The target is a DUF222 domain-containing protein from Mycobacterium.

Target sequence: MDGPAAGTDRREAEHFLLLLAQICKRTNLQIVSYQRAVDAAVAAGRHQQACELRELMGMTRQDREILADLIDRLQVSADVSVAEERDPAGCHEGSRVRLRP

Starting minibinder: MLSILLAAVLILYRRARRAQRLLRSEDGDEDERKVAAAYFKAGLDELEDIMEALEKYDLSPEERRAYRAIQMDVDELEEAWEDVVQ

Folding the sequences together gives this model.
Amino acid sequence: MDGPAAGTDRREAEHFLLLLAQICKRTNLQIVSYQRAVDAAVAAGRHQQACELRELMGMTRQDREILADLIDRLQVSADVSVAEERDPAGCHEGSRVRLRP
Amino acid sequence: MLSILLAAVLILYRRARRAQRLLRSEDGDEDERKVAAAYFKAGLDELEDIMEALEKYDLSPEERRAYRAIQMDVDELEEAWEDVVQ
């Protein structure tokens, strides 16, 4: 028996949404910290390190975009469970996320 | 819902790995090491939170396999952080 997990699913979704929101907020702070580190490296003439820090900052910005998309998808999933069983018009699925070396 | 959360876990793991690589860089100065250490610790804390929440979830066989693989990799990162602290 599947068990009646619908109420639990909504509470779990809300919990995960809070976690993801906190992670996204921390990601924004990390981007600011990376920018400060880049500025410090440039001021010190360490241009190779500034370039490396910019790369890391760009990856962190990409992470923020992906996290925001995941939050939106999770929010939609939670809203569908509330919004009754009208015909769900899910036409296309999102792309898979790939790891980069 | 579960695939979304596992994708988030992989992003967090990747982010912690970047912080670890920055922390181990011979070219980094003290300020960069402090930033990297803070991100490494924060990344491990984020991973711990989401992995604990996922532990309670009923995972499919594929998801459980991915979870176990990530858990092993997270354990290695945790050991690496303990070395940094000491």
């Amino acid at each position: 028996m599947d068990g009646p997990a619908a109420g639990t699913d909504r509470r779990e979704a809300e919990h995960f949404l809070l976690l993801l929101a906190q992670i996204c907020k921390r990601t924004n702070l990390q981007i600011v910290s990376y920018q400060r580190a880049v500025d410090a490296a440039v001021a010190a003439g360490r241009h190779q390190q500034a370039c490396e820090l910019r790369e890391l900052m760009g990856m962190t910005r990409q992470d923020r975009e992906i996290l925001a998309d995941l939050i939106d998808r999770l929010q939609v999933s939670a809203d569908v469970s509330v919004a009754e069983e009208r015909d769900p018009a899910g036409c296309h699925e999102g792309s898979r996320v790939r790891l980069r070396p | 819902m579960l695939s979304i959360l596992l994708a988030a876990v992989l992003i967090l793991y990747r982010r912690a790995r970047r912080a670890q690589r920055l922390l181990r860089s011979e070219d980094g100065d003290e300020d960069e090491r402090k930033v990297a250490a803070a991100y490494f610790k924060a990344g491990l804390d984020e991973l711990e939170d989401i992995m604990e929440a996922l532990e309670k979830y009923d995972l499919s066989p594929e998801e459980r396999r991915a979870y176990r693989a990530i858990q092993m990799d997270v354990d290695e990162l945790e050991e690496a952080w303990e070395d940094v602290v000491q």

All structures and binding outcomes here are computed predictions, with no assay behind them.

The first mutant changes the binder's R to K at position 18 and I to N at position 50. R18 lies against target L56 and M59 and forms a salt bridge with D63, while I50 only grazes target L20. Computed binding goes down, and no reliable pose emerges. Lysine's shorter reach or asparagine's polarity could be responsible. The starting design remains the current lead.

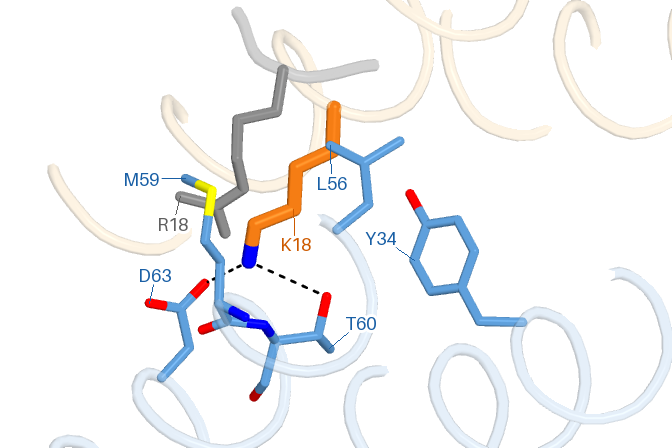
R to K at position 18 near target L56, M59 and D63, with the old side chain gray, the new one orange and target residues blue. Here and below, any dashes link polar atoms that lie close in one sampled model; the text counts only contacts that most of the models share.

The next mutant takes R to I at position 14, R to F at 15 and A to I at 42. R14 pairs with target D63, R15 touches D63 and hydrogen bonds to T27, and the backbone of A42 hydrogen bonds to target R26. The set is predicted to destabilize the complex severely. Its placement is uncertain, but stripping positive charge from beside D63 is a plausible cause.

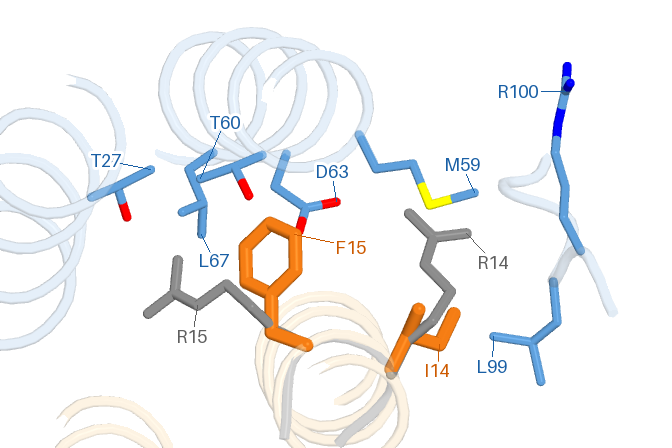
R to I at 14 and R to F at 15, overlaid on the earlier pose, with target T27 and D63.

A to S at position 8 alters a binder residue in faint contact with target L20, L67 and L70. Predicted affinity is lower, with no dependable pose. A hydroxyl among these leucines would probably give up water without finding a hydrogen-bond partner.

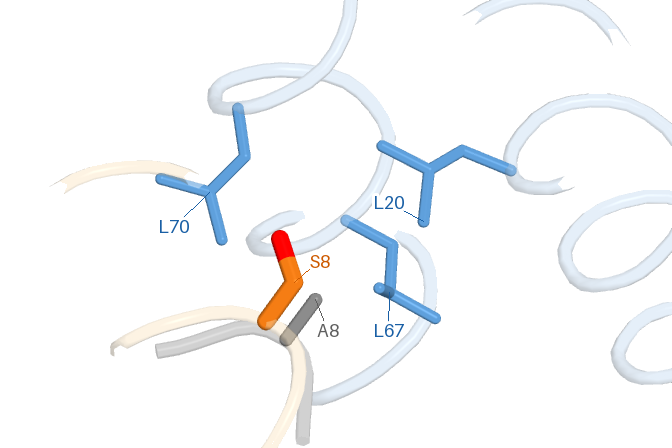
A to S at position 8, with target L20, L67 and L70.

Another mutant combines L to F at position 10, A to K at 42 and A to L at 53. L10 has no consistent target contact, A42 bonds through its backbone to target R26, and A53 rests on target F16. Computed binding falls sharply. The pose is unresolved, so any explanation is tentative, but K42 could be repelled by R26.

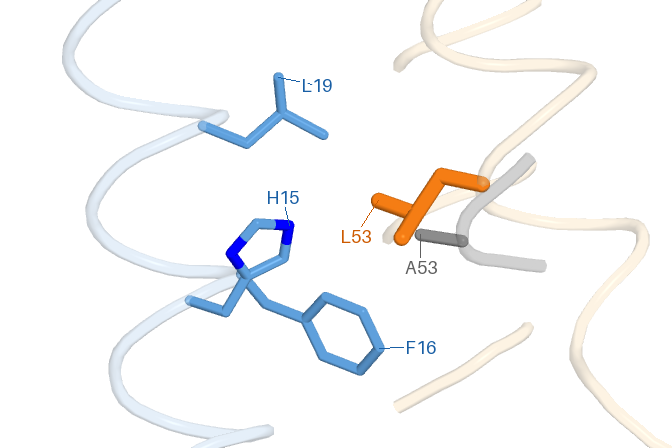
A to L at position 53, with target H15, F16 and L19.

M to Y at position 1 replaces a residue nestled against target E12, A13, F16 and L74. This is predicted to diminish binding, and the binder can no longer be placed reliably. A rigid ring may fit less easily here than flexible methionine.

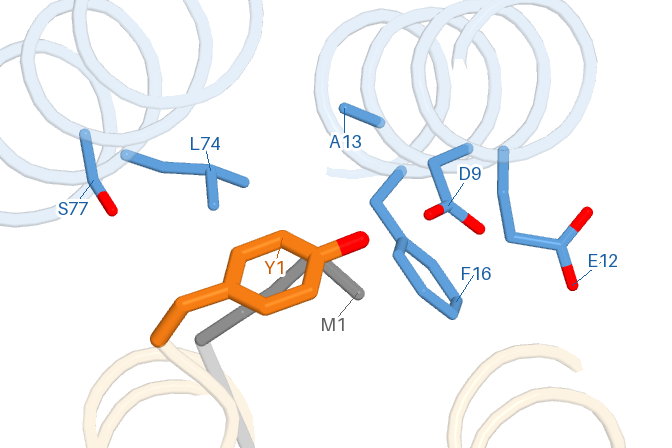
M to Y at position 1, with target E12, A13, F16 and L74.

In the binder's first helix, A to E at position 7 comes with I to V at 11. A7 touches target L70, and I11 touches D63 and I66. The pair is predicted to stabilize the complex and becomes the current lead. E7 keeps L70 and adds a salt bridge to target R73, while V11 keeps its neighbors and adds L67. Charge pairing, a better hydrophobic fit or both may contribute.

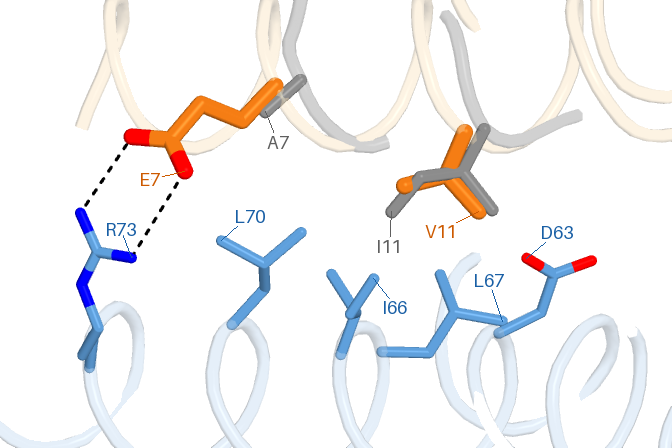
A to E at 7 and I to V at 11, with target D63, I66, L67, L70 and R73.

L to E at position 5 changes a side chain lying on target F16. Computed binding goes up, and E5 is carried forward. It touches both F16 and L74, while binder A8 settles against F16 and L20, and I50 against L20. Nothing pairs with the new charge, so the gain may come from a small shift in how the helices sit.

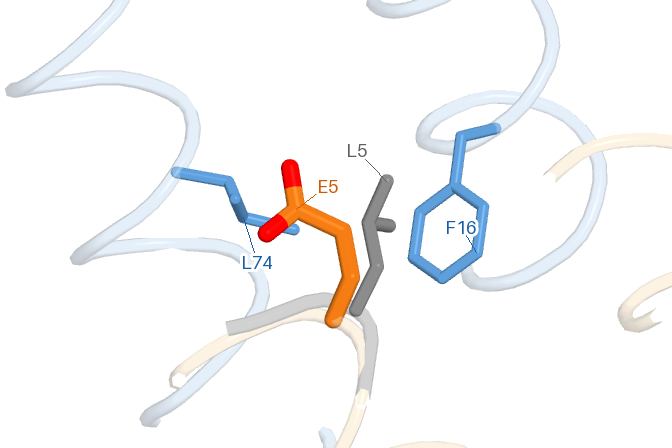
L to E at position 5, with target F16 and L74.

Next come L to F at position 22, which contacts target L53 and L56, and K to E at 56, which contacts target E12. Predicted affinity drops, leaving the current lead in place. F22 retains only L56, and binder E56 sits close to the similarly charged E12. Repulsion and poorer packing are both plausible.

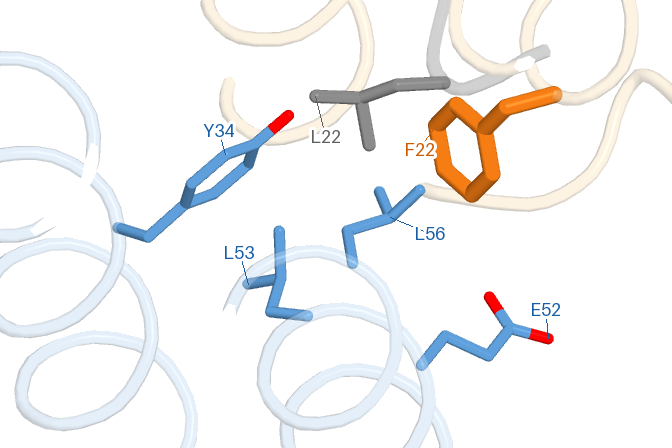
L to F at position 22, with target L53 and L56.

A to G at position 42 trims a residue with no lasting target contact in the current lead. Computed binding is about the same, so the mutation is not kept. G42 makes no steady contact either, suggesting that the methyl group adds little.

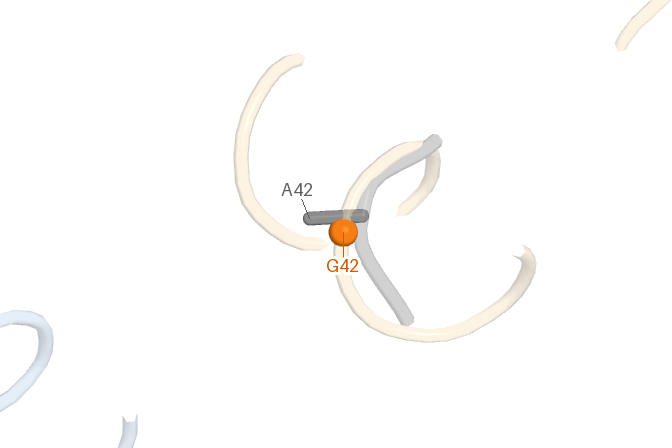
A to G at position 42, with no target residue near enough to draw.

The following mutant returns E to L at position 5 and takes L to F at 22. E5 touches target F16 and L74, and L22 touches L53 and L56. The combination is predicted to destabilize the complex. L5 keeps only F16, F22 keeps only L53, and binder A8 leaves target F16 and L20. Undoing the earlier gain at position 5 could explain this without any cost from F22.

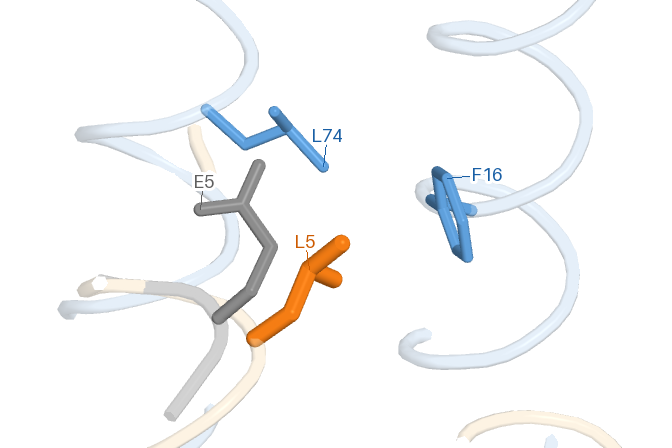
E to L at position 5, with target F16 and L74.

E to M at position 5 is then joined by V to M at 35 and Y to L at 57. E5 lies on target F16 and L74, V35 has no regular partner, and Y57 meets E12 and F16. Together they are predicted to boost binding, giving a new current lead. M5 contacts F16 and L20, M35 reaches target S33 and Y34, and L57 keeps the tyrosine's partners. Binder R15 also gains a salt bridge to D63. Methionine's long, flexible chain probably suits both patches, though no mutation can be credited alone.

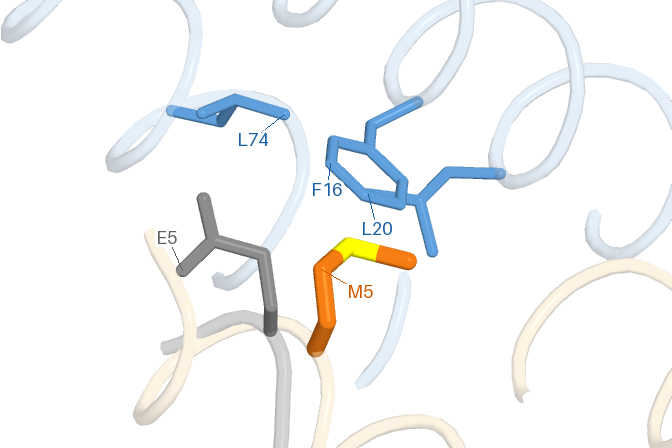
E to M at position 5, with target F16, L20 and L74.

E to V at position 32 removes a side chain that pairs with target R46 and hydrogen bonds to Q49. Predicted affinity barely moves, and the current lead stays. V32 leans on target L53 and binder M35 reaches A37, so hydrophobic contact may offset the lost polar bonds.

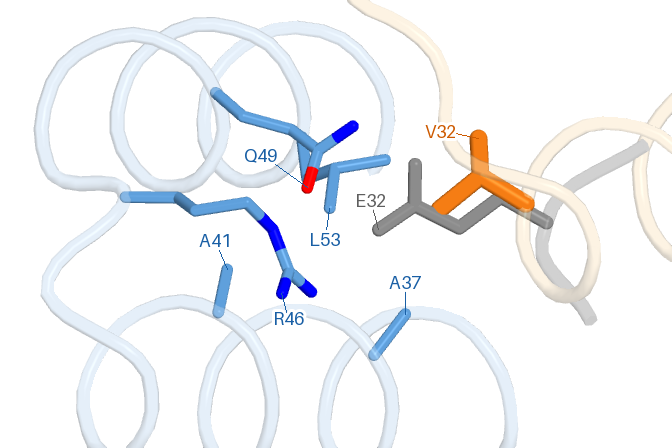
E to V at position 32, with target R46, Q49 and L53.

A further mutant has M to D at position 1, E to Q at 46 and A to L at 53. M1 contacts target A13, F16 and L74, E46 touches I23 and pairs with R26, and A53 meets F16. Computed binding goes far down. D1 only skims target L74 and S77, and Q46 touches I23 and R26 without a salt bridge. L53 spreads across H15, F16 and L19. The losses at positions 1 and 46 are the likelier causes.

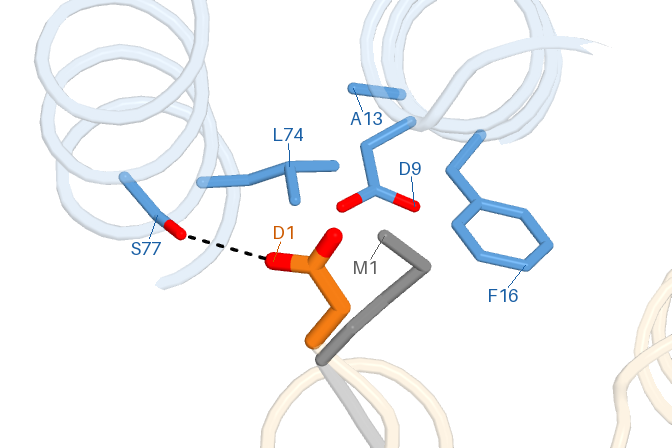
M to D at position 1, with target A13, F16 and L74.

L to D at position 22 puts an acid in place of a leucine resting on target L53 and L56. Computed binding is essentially unchanged, and the mutation is set aside. D22 hardly reaches L56, and binder E32 loses its salt bridge to target R46. This end of the interface seems to contribute little.

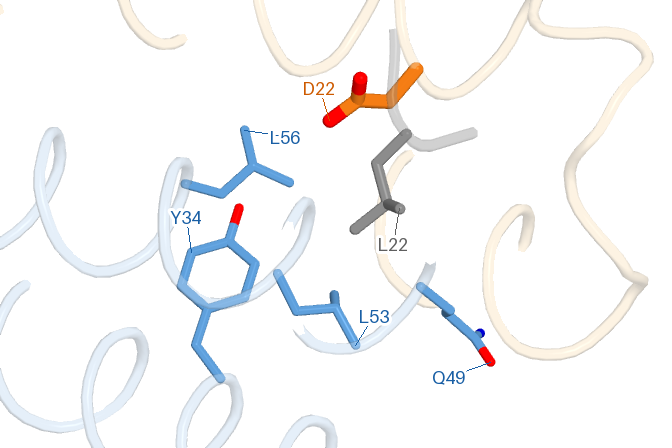
L to D at position 22, with target L53 and L56.

The next set is I to A at position 4, E to D at 7 and D to E at 27. I4 lies against target L70, R73 and L74, E7 touches L70 and pairs with R73, and the backbone of D27 hydrogen bonds to R46. Predicted affinity is lower. D7 and E27 preserve those interactions, but A4 barely reaches L70 and R73, and E27 approaches target E52. Lost packing or charge repulsion could account for the decline.

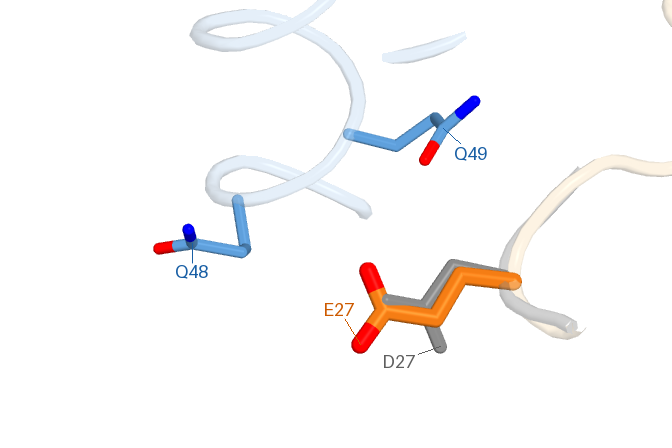
D to E at position 27, with the old binder overlaid on the new pose, near target Q48 and Q49.

D to Q at position 27 is combined with M to L at 35 and E to R at 46. D27 bonds through its backbone to target R46, M35 contacts S33 and Y34, and E46 meets I23 and pairs with R26. This is predicted to diminish binding greatly. Q27 loses its contact, L35 keeps both partners, and the binder's new R46 faces target R26. Turning attraction into repulsion there is the likeliest cause.

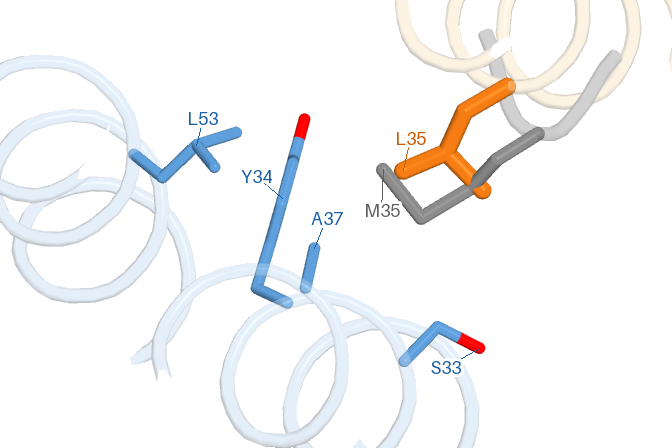
M to L at position 35, with target S33 and Y34.

Another mutant carries R to S at position 15, M to A at 35 and E to S at 46. R15 bonds to target T27 and D63, M35 rests on S33 and Y34, and E46 touches I23 and pairs with R26. Predicted affinity is much lower. S15 only brushes Q30 and D63, A35 loses contact, and S46 keeps I23 but trades its salt bridge for a hydrogen bond. These short, uncharged side chains probably sacrifice both packing and charge pairing.

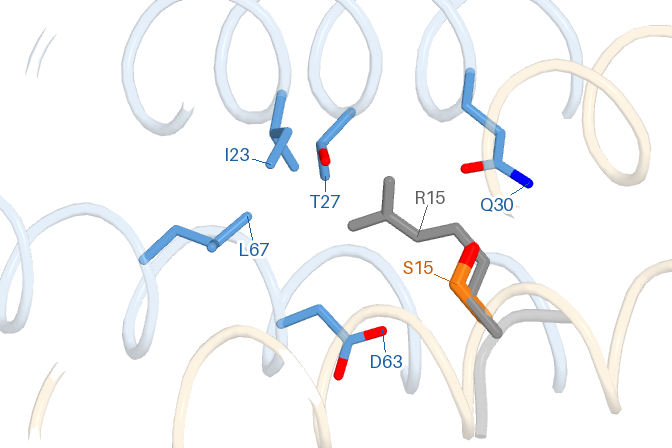
R to S at position 15, with target T27, Q30 and D63.

I to L at position 4 accompanies A to L at 53. I4 contacts target L70, R73 and L74, and A53 contacts F16. Computed binding holds about level, so the current lead stands. L4 adds F16 and binder L53 adds H15 and L19, but M1 leaves F16, M5 leaves L20 and R15 loses its salt bridge. Gains and losses may cancel, and L53 looks unlikely to explain the earlier drops by itself.

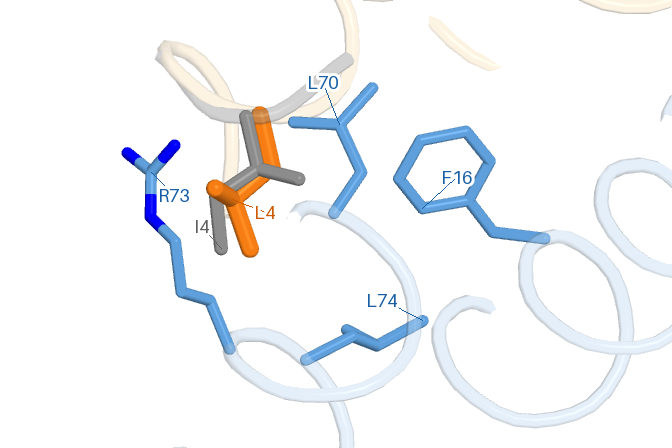
I to L at position 4, with target F16, L70, R73 and L74.

R to K at position 15 comes with M to Q at 35 and Y to P at 39. R15 bonds to target T27 and D63, M35 contacts S33 and Y34, and Y39 lies on Q30 and Y34 while hydrogen bonding to S33. The mutant is predicted to destabilize the complex. K15 hydrogen bonds to T27 and Q30 but lacks the salt bridge, Q35 loses contact, and P39 scarcely touches Q30. Each could cost something, and proline may also distort the second helix.

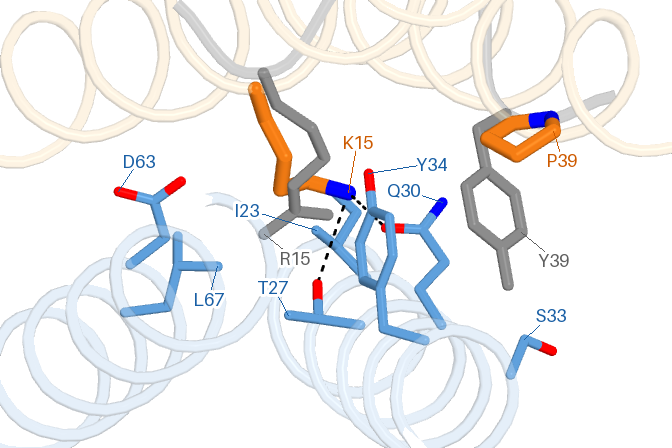
R to K at 15 and Y to P at 39, with target T27, Q30, S33, Y34 and D63.

The best design overall carries M5, E7, V11, M35 and L57. Its interface is modelled with confidence, and its predicted affinity is far higher than the starting design's.

Final minibinder: MLSIMLEAVLVLYRRARRAQRLLRSEDGDEDERKMAAAYFKAGLDELEDIMEALEKLDLSPEERRAYRAIQMDVDELEEAWEDVVQ

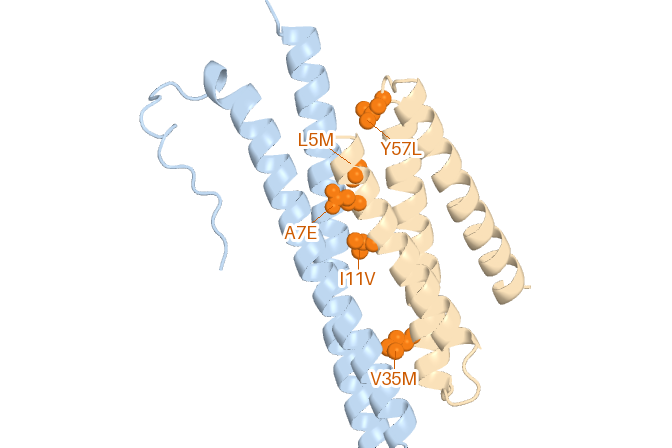
The final complex, with the target pale blue, the binder pale orange and side chains that differ from the start as orange spheres.

The predictions favor a binder that covers the target's hydrophobic stretch of F16, L20, L67, L70 and L74. That means flexible methionine at binder position 1, isoleucine or leucine at 4, alanine at 8 and a compact valine at 11. Position 5 accepts methionine or glutamate, so hydrophobicity alone does not decide it. Further along, M35 and Y39 cover target S33 and Y34.

The favored designs also match the target's charges, with arginines at binder positions 15 and 18 facing D63, glutamate at 46 facing R26, and glutamate at 7 facing R73. Every mutant lacking R15 or E46 has lower predicted affinity, although each carries other mutations too. Positions 22 and 32 are more forgiving, and 42 tolerates glycine.

The predictions argue against serine at 8 and tyrosine at 1. Less firmly, because these were changed alongside others, they disfavor aspartate at 1, alanine at 4, proline at 39, and like charges beside target E12, R26 or E52.